# An antibody Fv against a Verrucomicrobiales thiosulfate sulfurtransferase

Target sequence: MRYWAIVIVAIFGVIGCEKKQGNNSSVEVVPAAETEAVMVEPRELAHLLKEKPELVVIDIRTPAEFAGGHIKGAVNIDFQREGFAEAIATLNAGVPTVFHCRSGGRSGQAQSLFESLPFTELYHFAAGSNGWSAAGYPINQ

Starting heavy-chain and light-chain variable domains: VH: QVQLQQSGPELVKPGASVKMSCKASGYTFTDHYMGWVKQRTGQGLEWIGEILASLGFKYYNEKFKDKATLTADKSSNTAYMQLSSLTSEDSAVYFCARSLSRSDYSFAYWGQGTTVTVSS VL: DIELTQSPASLSASVGETVTITCRASGNINKKLAWYQQKQGKSPQLLVYKASNLADGVPSRFSGSGSGTQYSLKINSLQPEDFGSYYCQHSFPDDPLTFGGGTKLEIK

This is the structural model for those sequences.
Amino acid sequence: MRYWAIVIVAIFGVIGCEKKQGNNSSVEVVPAAETEAVMVEPRELAHLLKEKPELVVIDIRTPAEFAGGHIKGAVNIDFQREGFAEAIATLNAGVPTVFHCRSGGRSGQAQSLFESLPFTELYHFAAGSNGWSAAGYPINQ
Amino acid sequence: QVQLQQSGPELVKPGASVKMSCKASGYTFTDHYMGWVKQRTGQGLEWIGEILASLGFKYYNEKFKDKATLTADKSSNTAYMQLSSLTSEDSAVYFCARSLSRSDYSFAYWGQGTTVTVSS
Amino acid sequence: DIELTQSPASLSASVGETVTITCRASGNINKKLAWYQQKQGKSPQLLVYKASNLADGVPSRFSGSGSGTQYSLKINSLQPEDFGSYYCQHSFPDDPLTFGGGTKLEIK
Repeated sequence: MRYWAIVIVAIFGVIGCEKKQGNNSSVEVVPAAETEAVMVEPRELAHLLKEKPELVVIDIRTPAEFAGGHIKGAVNIDFQREGFAEAIATLNAGVPTVFHCRSGGRSGQAQSLFESLPFTELYHFAAGSNGWSAAGYPINQ
Repeated sequence: QVQLQQSGPELVKPGASVKMSCKASGYTFTDHYMGWVKQRTGQGLEWIGEILASLGFKYYNEKFKDKATLTADKSSNTAYMQLSSLTSEDSAVYFCARSLSRSDYSFAYWGQGTTVTVSS
Repeated sequence: DIELTQSPASLSASVGETVTITCRASGNINKKLAWYQQKQGKSPQLLVYKASNLADGVPSRFSGSGSGTQYSLKINSLQPEDFGSYYCQHSFPDDPLTFGGGTKLEIK
């Protein structure tokens, strides 16, 4: 399972400069409202999984790590693969979404990308698969 | 310094409801769980449940899920517990207690307790 | 649900003695165990968390140990202020955070 497409990396970095010329009186091109990810601990993710069966879990670890065990129902989108940003951009932002990696490193680096998209409900599970297992929660293969 | 100030004693009739409060200070209220514990005279401690105010998540002991309702008001840093359909078995001291951390549910700080007496 | 069996239910000891209180869990709680002290008419106070970590301000004469299903609280060289009731509690996720039945420590 692989999502990739060429993404134009110029996300809000350059084009927005013209909009800034609005010295408080100009109409600016303002990026769409962004969603700040809410950090959750393992217990709270377990709570979400129980209460929100529509919750989408995005596991950004490698396919090998995912195959070795993952949260039930998680979708694997490898952070290190070509086209990662495009794959994330194609997700249904209208569905509650949580993203994680093994221990928060990769998911911390990906956080700004997820937050740049119009998710209605976005969670960051920074403890990752390591934290999930250490807390005693079940792992699927 | 962390302080948990609970509301005063309640004398109530069977079948009534009571709502008690636990006002927190000295820490970021939304960063910790607030638990509730029952102790009948001469008896041990019973965990009722807890609330995480930042997410509105509530966790109940099954024994108390139809008895107790936990809420929190972030603007006043106050946790509440309502007990319904009171009987003599509900006569007890009720403590609020703050978790050690968001991932360690040990109760690091305790309120002074609220005594509820249910009498006919 | 995980149940905690605490023993003994009561214990008499003299100042200066060393005592041990035990807490047995009905299932593996992976060191997610706390100990509390409660003096007559007062709120409980945390002594130990994660089975062996002393809470801030707790004297070093208190120590916790154990793993799996078997846990202990040891009090070396009892002081007059150590008499009261002691409770264990587990914090294993997705289970009620049940307390043990308590141990009353009385002066002999």

The site on this thiosulfate sulfurtransferase, from a Verrucomicrobiales bacterium, centred on a helix bearing Arg43, Glu44, His47, Leu48 and Lys50. It was flanked by the Val38–Glu41 loop and by Ala134–Tyr137, where another helix runs into a loop. At the start, the heavy chain covered the central helix and reached the first loop, while light-chain Pro93 and Asp94 rested against Tyr137.

All structures and changes in binding here were computed, not measured. Numbering runs sequentially along each chain, without an antibody scheme.

## The light-chain loops

The first trial, light-chain L97H, likely made the Fv a tighter binder. Both leucine and histidine at this CDR-L3 position only grazed the target's Arg43. Nearby, light-chain Asp94 gained a hydrogen bond to the target's Tyr137, while heavy-chain Glu50 stopped packing against Arg43. Any benefit may therefore have been indirect, through the set of the loop. This design became the baseline.

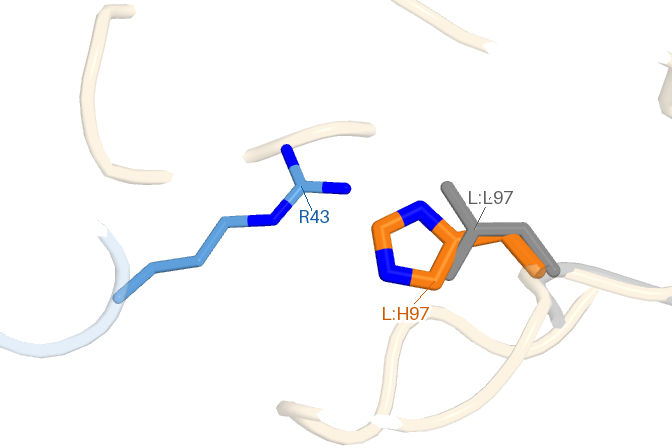
Light-chain L97H beside the target's Arg43, with the old side chain gray, the new one orange and target residues blue. Here and below, any dashes link polar atoms that lie close in one sampled model; only those that persist from model to model count as bonds in the text.

With light-chain K32Y, the Fv was predicted to bind about equally well. The CDR-L1 lysine had no persistent contact, and tyrosine merely brushed the target's Ala134 and Ala135. Light-chain Asn30 gained a hydrogen bond to the Ala134 backbone, but Asp94 lost its bond to Tyr137, perhaps an even exchange. The baseline stood.

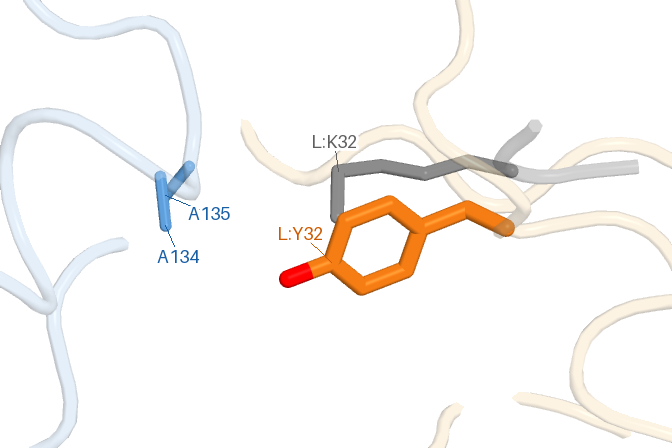
Light-chain K32Y with the target's Ala134 and Ala135.

## CDR-H2 and the central helix

For heavy-chain F57L, the predicted verdict was a greatly impaired binder. Phenylalanine had lain across the target's Glu44, His47 and Leu48, and leucine kept the first two but no longer reached Leu48. A flat ring probably covered this helical face better than a shorter, branched side chain could. Phe57 stayed.

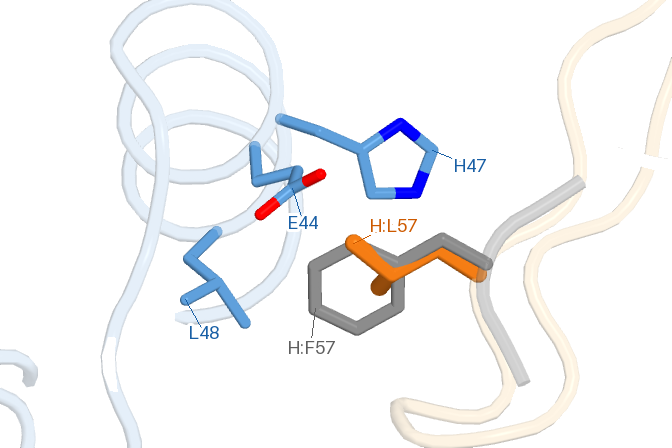
Heavy-chain F57L with the target's Glu44, His47 and Leu48.

Combining heavy-chain Y33S, L52I and F57L with light-chain P93G likely made binding far looser than the baseline. Ser33 gave up the tyrosine's packing on the target's Arg43 and hydrogen bond to Glu44, Ile52 packed against Glu44 as leucine had, and Leu57 again missed Leu48. Gly93 traded proline's packing for backbone hydrogen bonds to the target's Ala135 and Tyr137. F57L had been very costly alone and might have sufficed, but the shares could not be separated. None of this was carried forward.

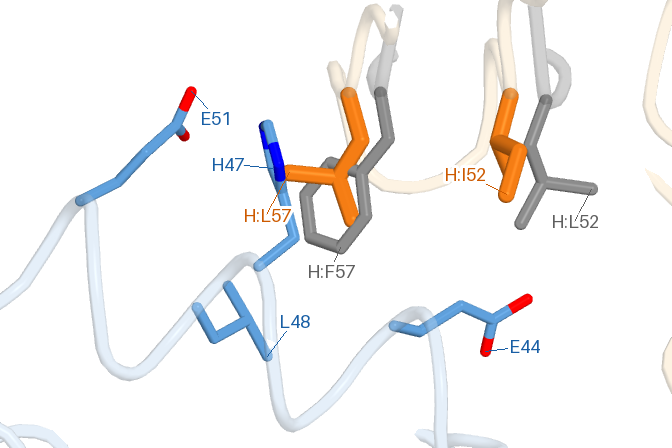
Heavy-chain F57L and L52I with the target's Glu44, His47, Leu48 and Glu51.

When heavy-chain Y59P was made, the Fv was expected to bind far worse. Tyrosine had packed against the target's Arg43 and His47, whereas proline retained only Arg43. The neighbours shifted too, with heavy-chain Phe57 leaving Leu48 and Tyr33 losing its packing on Arg43. Proline lacks an amide hydrogen and restricts the backbone, so it may have distorted CDR-H2 as well as removing a ring. The change was dropped.

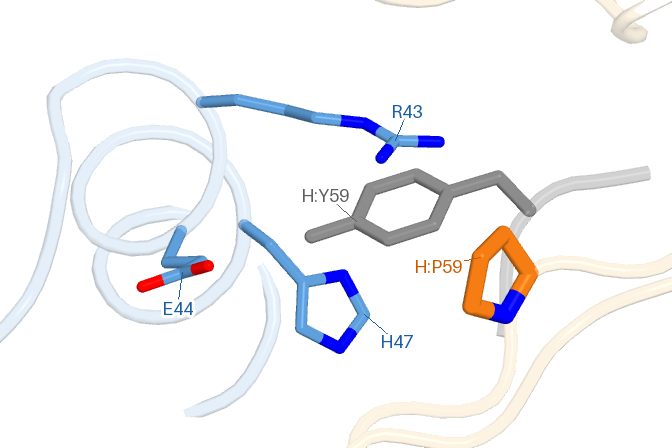
Heavy-chain Y59P with the target's Arg43, Glu44 and His47.

## The rim and the centre of the site

Light-chain N30R came out of the calculation as an equivalent binder. The CDR-L1 asparagine had only skimmed the target's Ala134, and the longer arginine hydrogen-bonded to the Ser133 backbone. A bond at the rim competes with water and ties down a flexible side chain, which could explain the lack of gain. The baseline was unchanged.

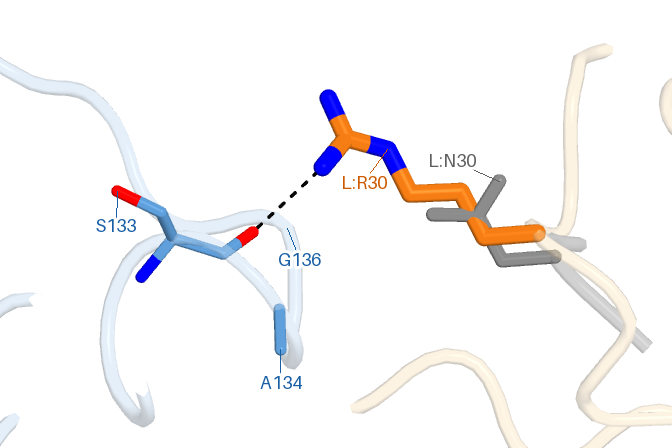
Light-chain N30R with the target's Ser133, Ala134 and Gly136.

Heavy-chain F57L and R102H, together with light-chain D94Q and H97Y, likely made a much looser binder. In CDR-H3, Arg102 had formed a salt bridge with the target's Glu44, packed against it and Glu41, and hydrogen-bonded to the Met39 backbone. Histidine managed only a glancing contact with Glu41, and Leu57 once more fell short of Leu48. Gln94 found the backbone of the target's Ala135 and Gly136, and Tyr97 bonded to Arg43, but these did not rescue the set. With F57L present, the cost of R102H could not be isolated, and the baseline held.

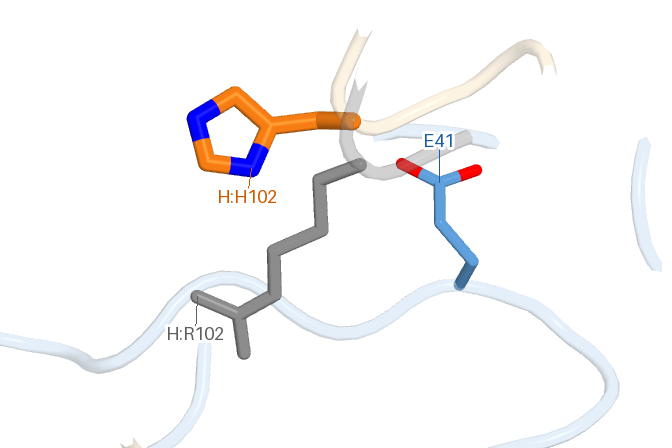
Heavy-chain R102H near the target's Glu41, with the old binder laid onto the new pose.

Given heavy-chain F57W, the Fv was predicted to bind far worse. Tryptophan packed against the same target residues as phenylalanine, Glu44, His47 and Leu48, so the contacts did not explain the loss. With both a smaller and a larger replacement faring badly, the position seemed to need phenylalanine's particular shape, and Phe57 was retained.

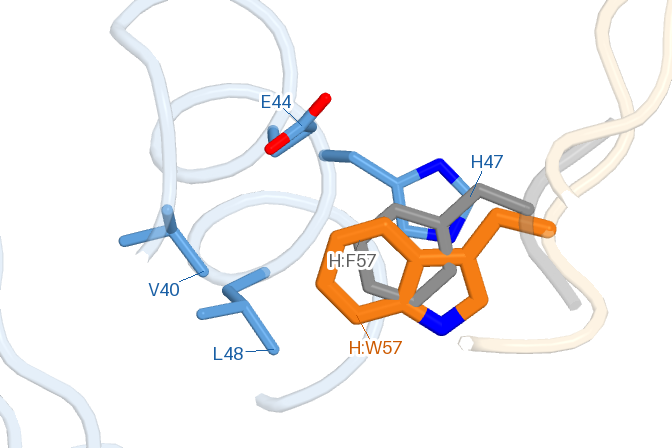
Heavy-chain F57W with the target's Val40, Glu44, His47 and Leu48.

The computed verdict on heavy-chain R102F was an impaired binder. The ring packed along the target's Met39, Val40 and Glu41, but could supply neither the Glu44 salt bridge nor the hydrogen bond to the Met39 backbone. Histidine had lost those too, suggesting that this acidic patch suited a long, positively charged donor. Arg102 stayed.

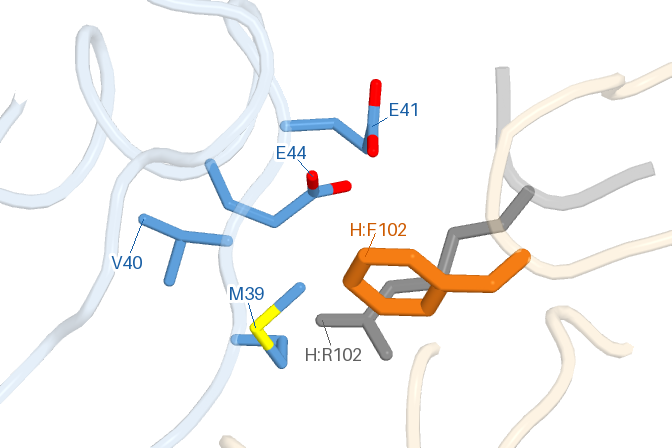
Heavy-chain R102F with the target's Met39, Val40, Glu41 and Glu44.

## CDR-L3 and the heavy-chain residues around Glu44

Light-chain P93R likely tightened binding relative to the baseline. Proline had packed against the target's Ala135 and Tyr137; arginine packed against Gly136 and Tyr137 and hydrogen-bonded to the Gly136 backbone. Next door, light-chain Asp94 exchanged its packing on Tyr137 for a backbone hydrogen bond to it, and gained a salt bridge with the target's Lys50. The improvement plausibly came from both residues together. This became the new baseline.

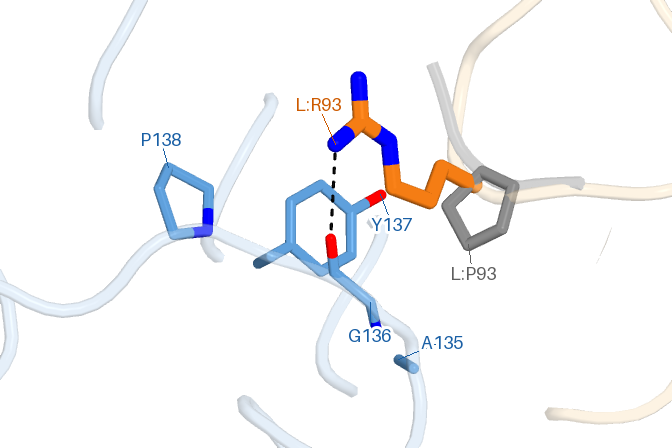
Light-chain P93R with the target's Ala135, Gly136, Tyr137 and Pro138.

With heavy-chain L55Y in place, the Fv was expected to bind much worse. Leucine had packed against the target's Glu44, but tyrosine lay against Val38 instead, and heavy-chain Leu52 and Arg102 also lost their packing on Glu44. The larger ring may have loosened the whole cluster around that glutamate. Leu55 was kept.

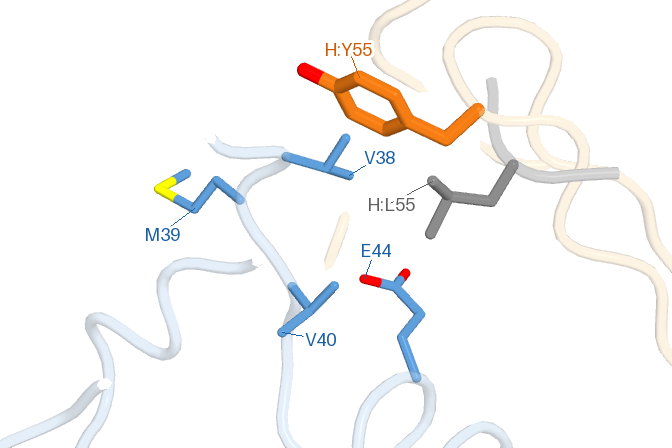
Heavy-chain L55Y with the target's Val38, Met39, Val40 and Glu44.

Heavy-chain Y33S, now on its own, was scored as an equivalent binder in the prediction. In CDR-H1, serine lost the tyrosine's hydrogen bond to the target's Glu44 and hardly reached Arg43. Light-chain Asp94 began packing against Arg43, possibly compensating, though it lost a hydrogen bond to Tyr137. The tyrosine's contacts seemed more dispensable than they looked, but the baseline kept it.

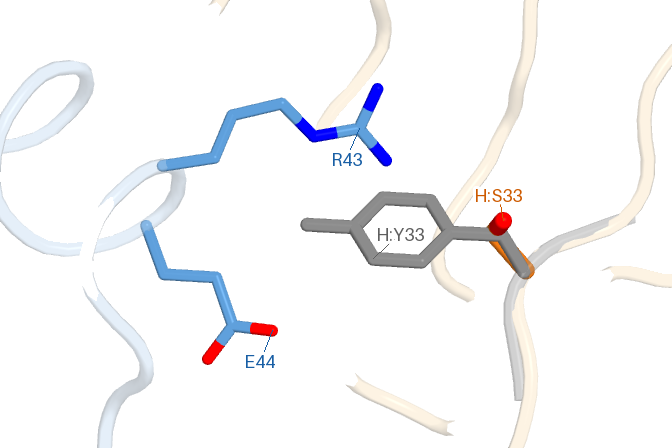
Heavy-chain Y33S with the target's Arg43 and Glu44.

Light-chain R93F likely made the Fv a looser binder. Phenylalanine left the target's Gly136 and Tyr137 to pack against Pro42 and Ala135, with its backbone bonding to Arg43. Light-chain Asp94 also lost its backbone hydrogen bond to Tyr137. Like proline, this side chain had no donor for the Gly136 backbone, which may be why arginine fared better than either. Arg93 remained.

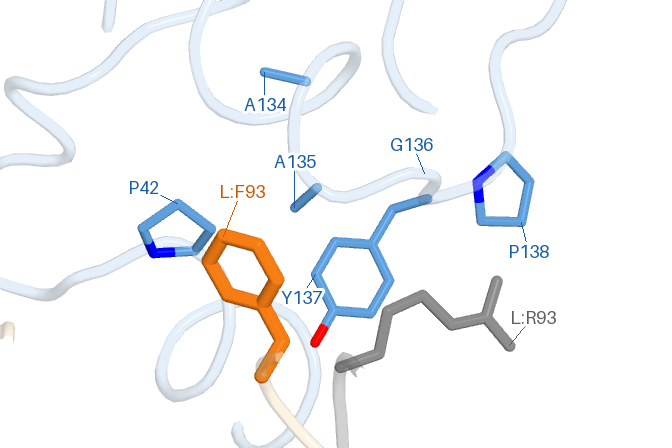
Light-chain R93F with the target's Pro42 and Ala134 through Pro138.

When heavy-chain L52I, A53P and S103T were made along with light-chain S91E, the Fv was predicted to bind better. Ile52 touched the target's Glu44 more lightly than leucine had, and Thr103 packed against Glu41 as serine had. Positions 53 and 91 had no lasting target contact before or after. The contacts did not account for the gain; firmer loops were a possibility, but no single change could be credited. All four entered the baseline.

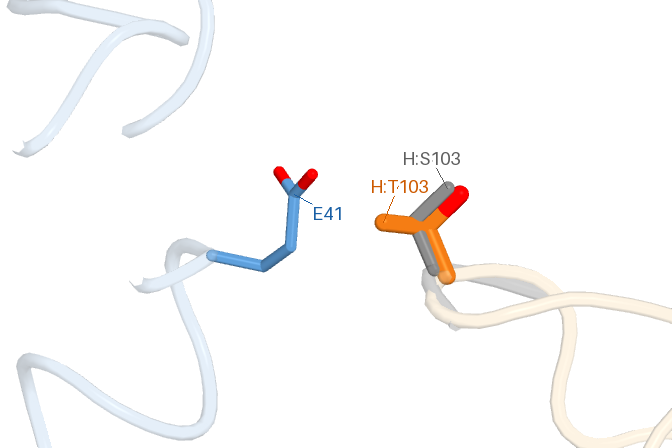
Heavy-chain S103T with the target's Glu41.

For heavy-chain Y33L, the modelled verdict was an impaired binder. Leucine lost the hydrogen bond to the target's Glu44 and only grazed Arg43, although heavy-chain Ile52 settled against Glu44. Serine had given up the same contacts without a clear penalty, so their loss was not a sufficient explanation. A nonpolar side chain may have sat poorly among these charges, or the altered baseline may have mattered. Tyr33 stayed.

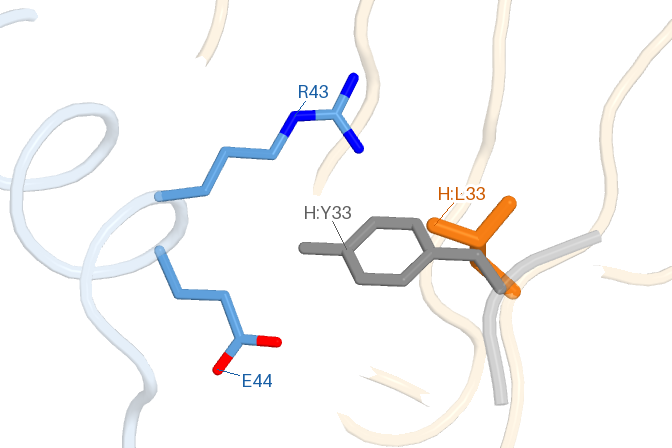
Heavy-chain Y33L with the target's Arg43 and Glu44.

## What the site wants

The best design carried heavy-chain L52I, A53P and S103T and light-chain S91E, P93R and L97H. It was predicted to bind far better than the start, with a confidently modelled interface.

Final sequences: VH: QVQLQQSGPELVKPGASVKMSCKASGYTFTDHYMGWVKQRTGQGLEWIGEIIPSLGFKYYNEKFKDKATLTADKSSNTAYMQLSSLTSEDSAVYFCARSLSRTDYSFAYWGQGTTVTVSS VL: DIELTQSPASLSASVGETVTITCRASGNINKKLAWYQQKQGKSPQLLVYKASNLADGVPSRFSGSGSGTQYSLKINSLQPEDFGSYYCQHEFRDDPHTFGGGTKLEIK

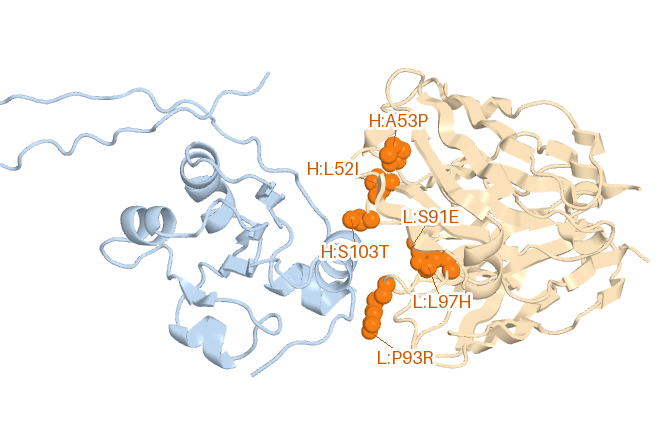
The final complex, with the target pale blue, the binder pale orange and side chains that differ from the start as orange spheres.

The predictions favored a close fit on the target's central helix, with heavy-chain Phe57 across Glu44, His47 and Leu48, Tyr59 against Arg43 and His47, and a compact Leu55 against Glu44. They also favored complementary charge: heavy-chain Arg102 paired with the target's Glu44, and light-chain Asp94 with Lys50. Heavy-chain Glu50 and Tyr105 met Arg43 as well, though neither was varied. At light-chain 93, the preference was for arginine, a long donor reaching the target's Gly136 backbone. Heavy-chain 33 accepted tyrosine or serine, both bearing a hydroxyl, while added CDR-L1 contacts brought no clear predicted gain.

On the heavy chain, the predictions argued against resizing Phe57, proline at 59, tyrosine at 55 and leucine at 33. They also disfavored trading the arginine at heavy-chain 102 or light-chain 93 for a nonpolar ring.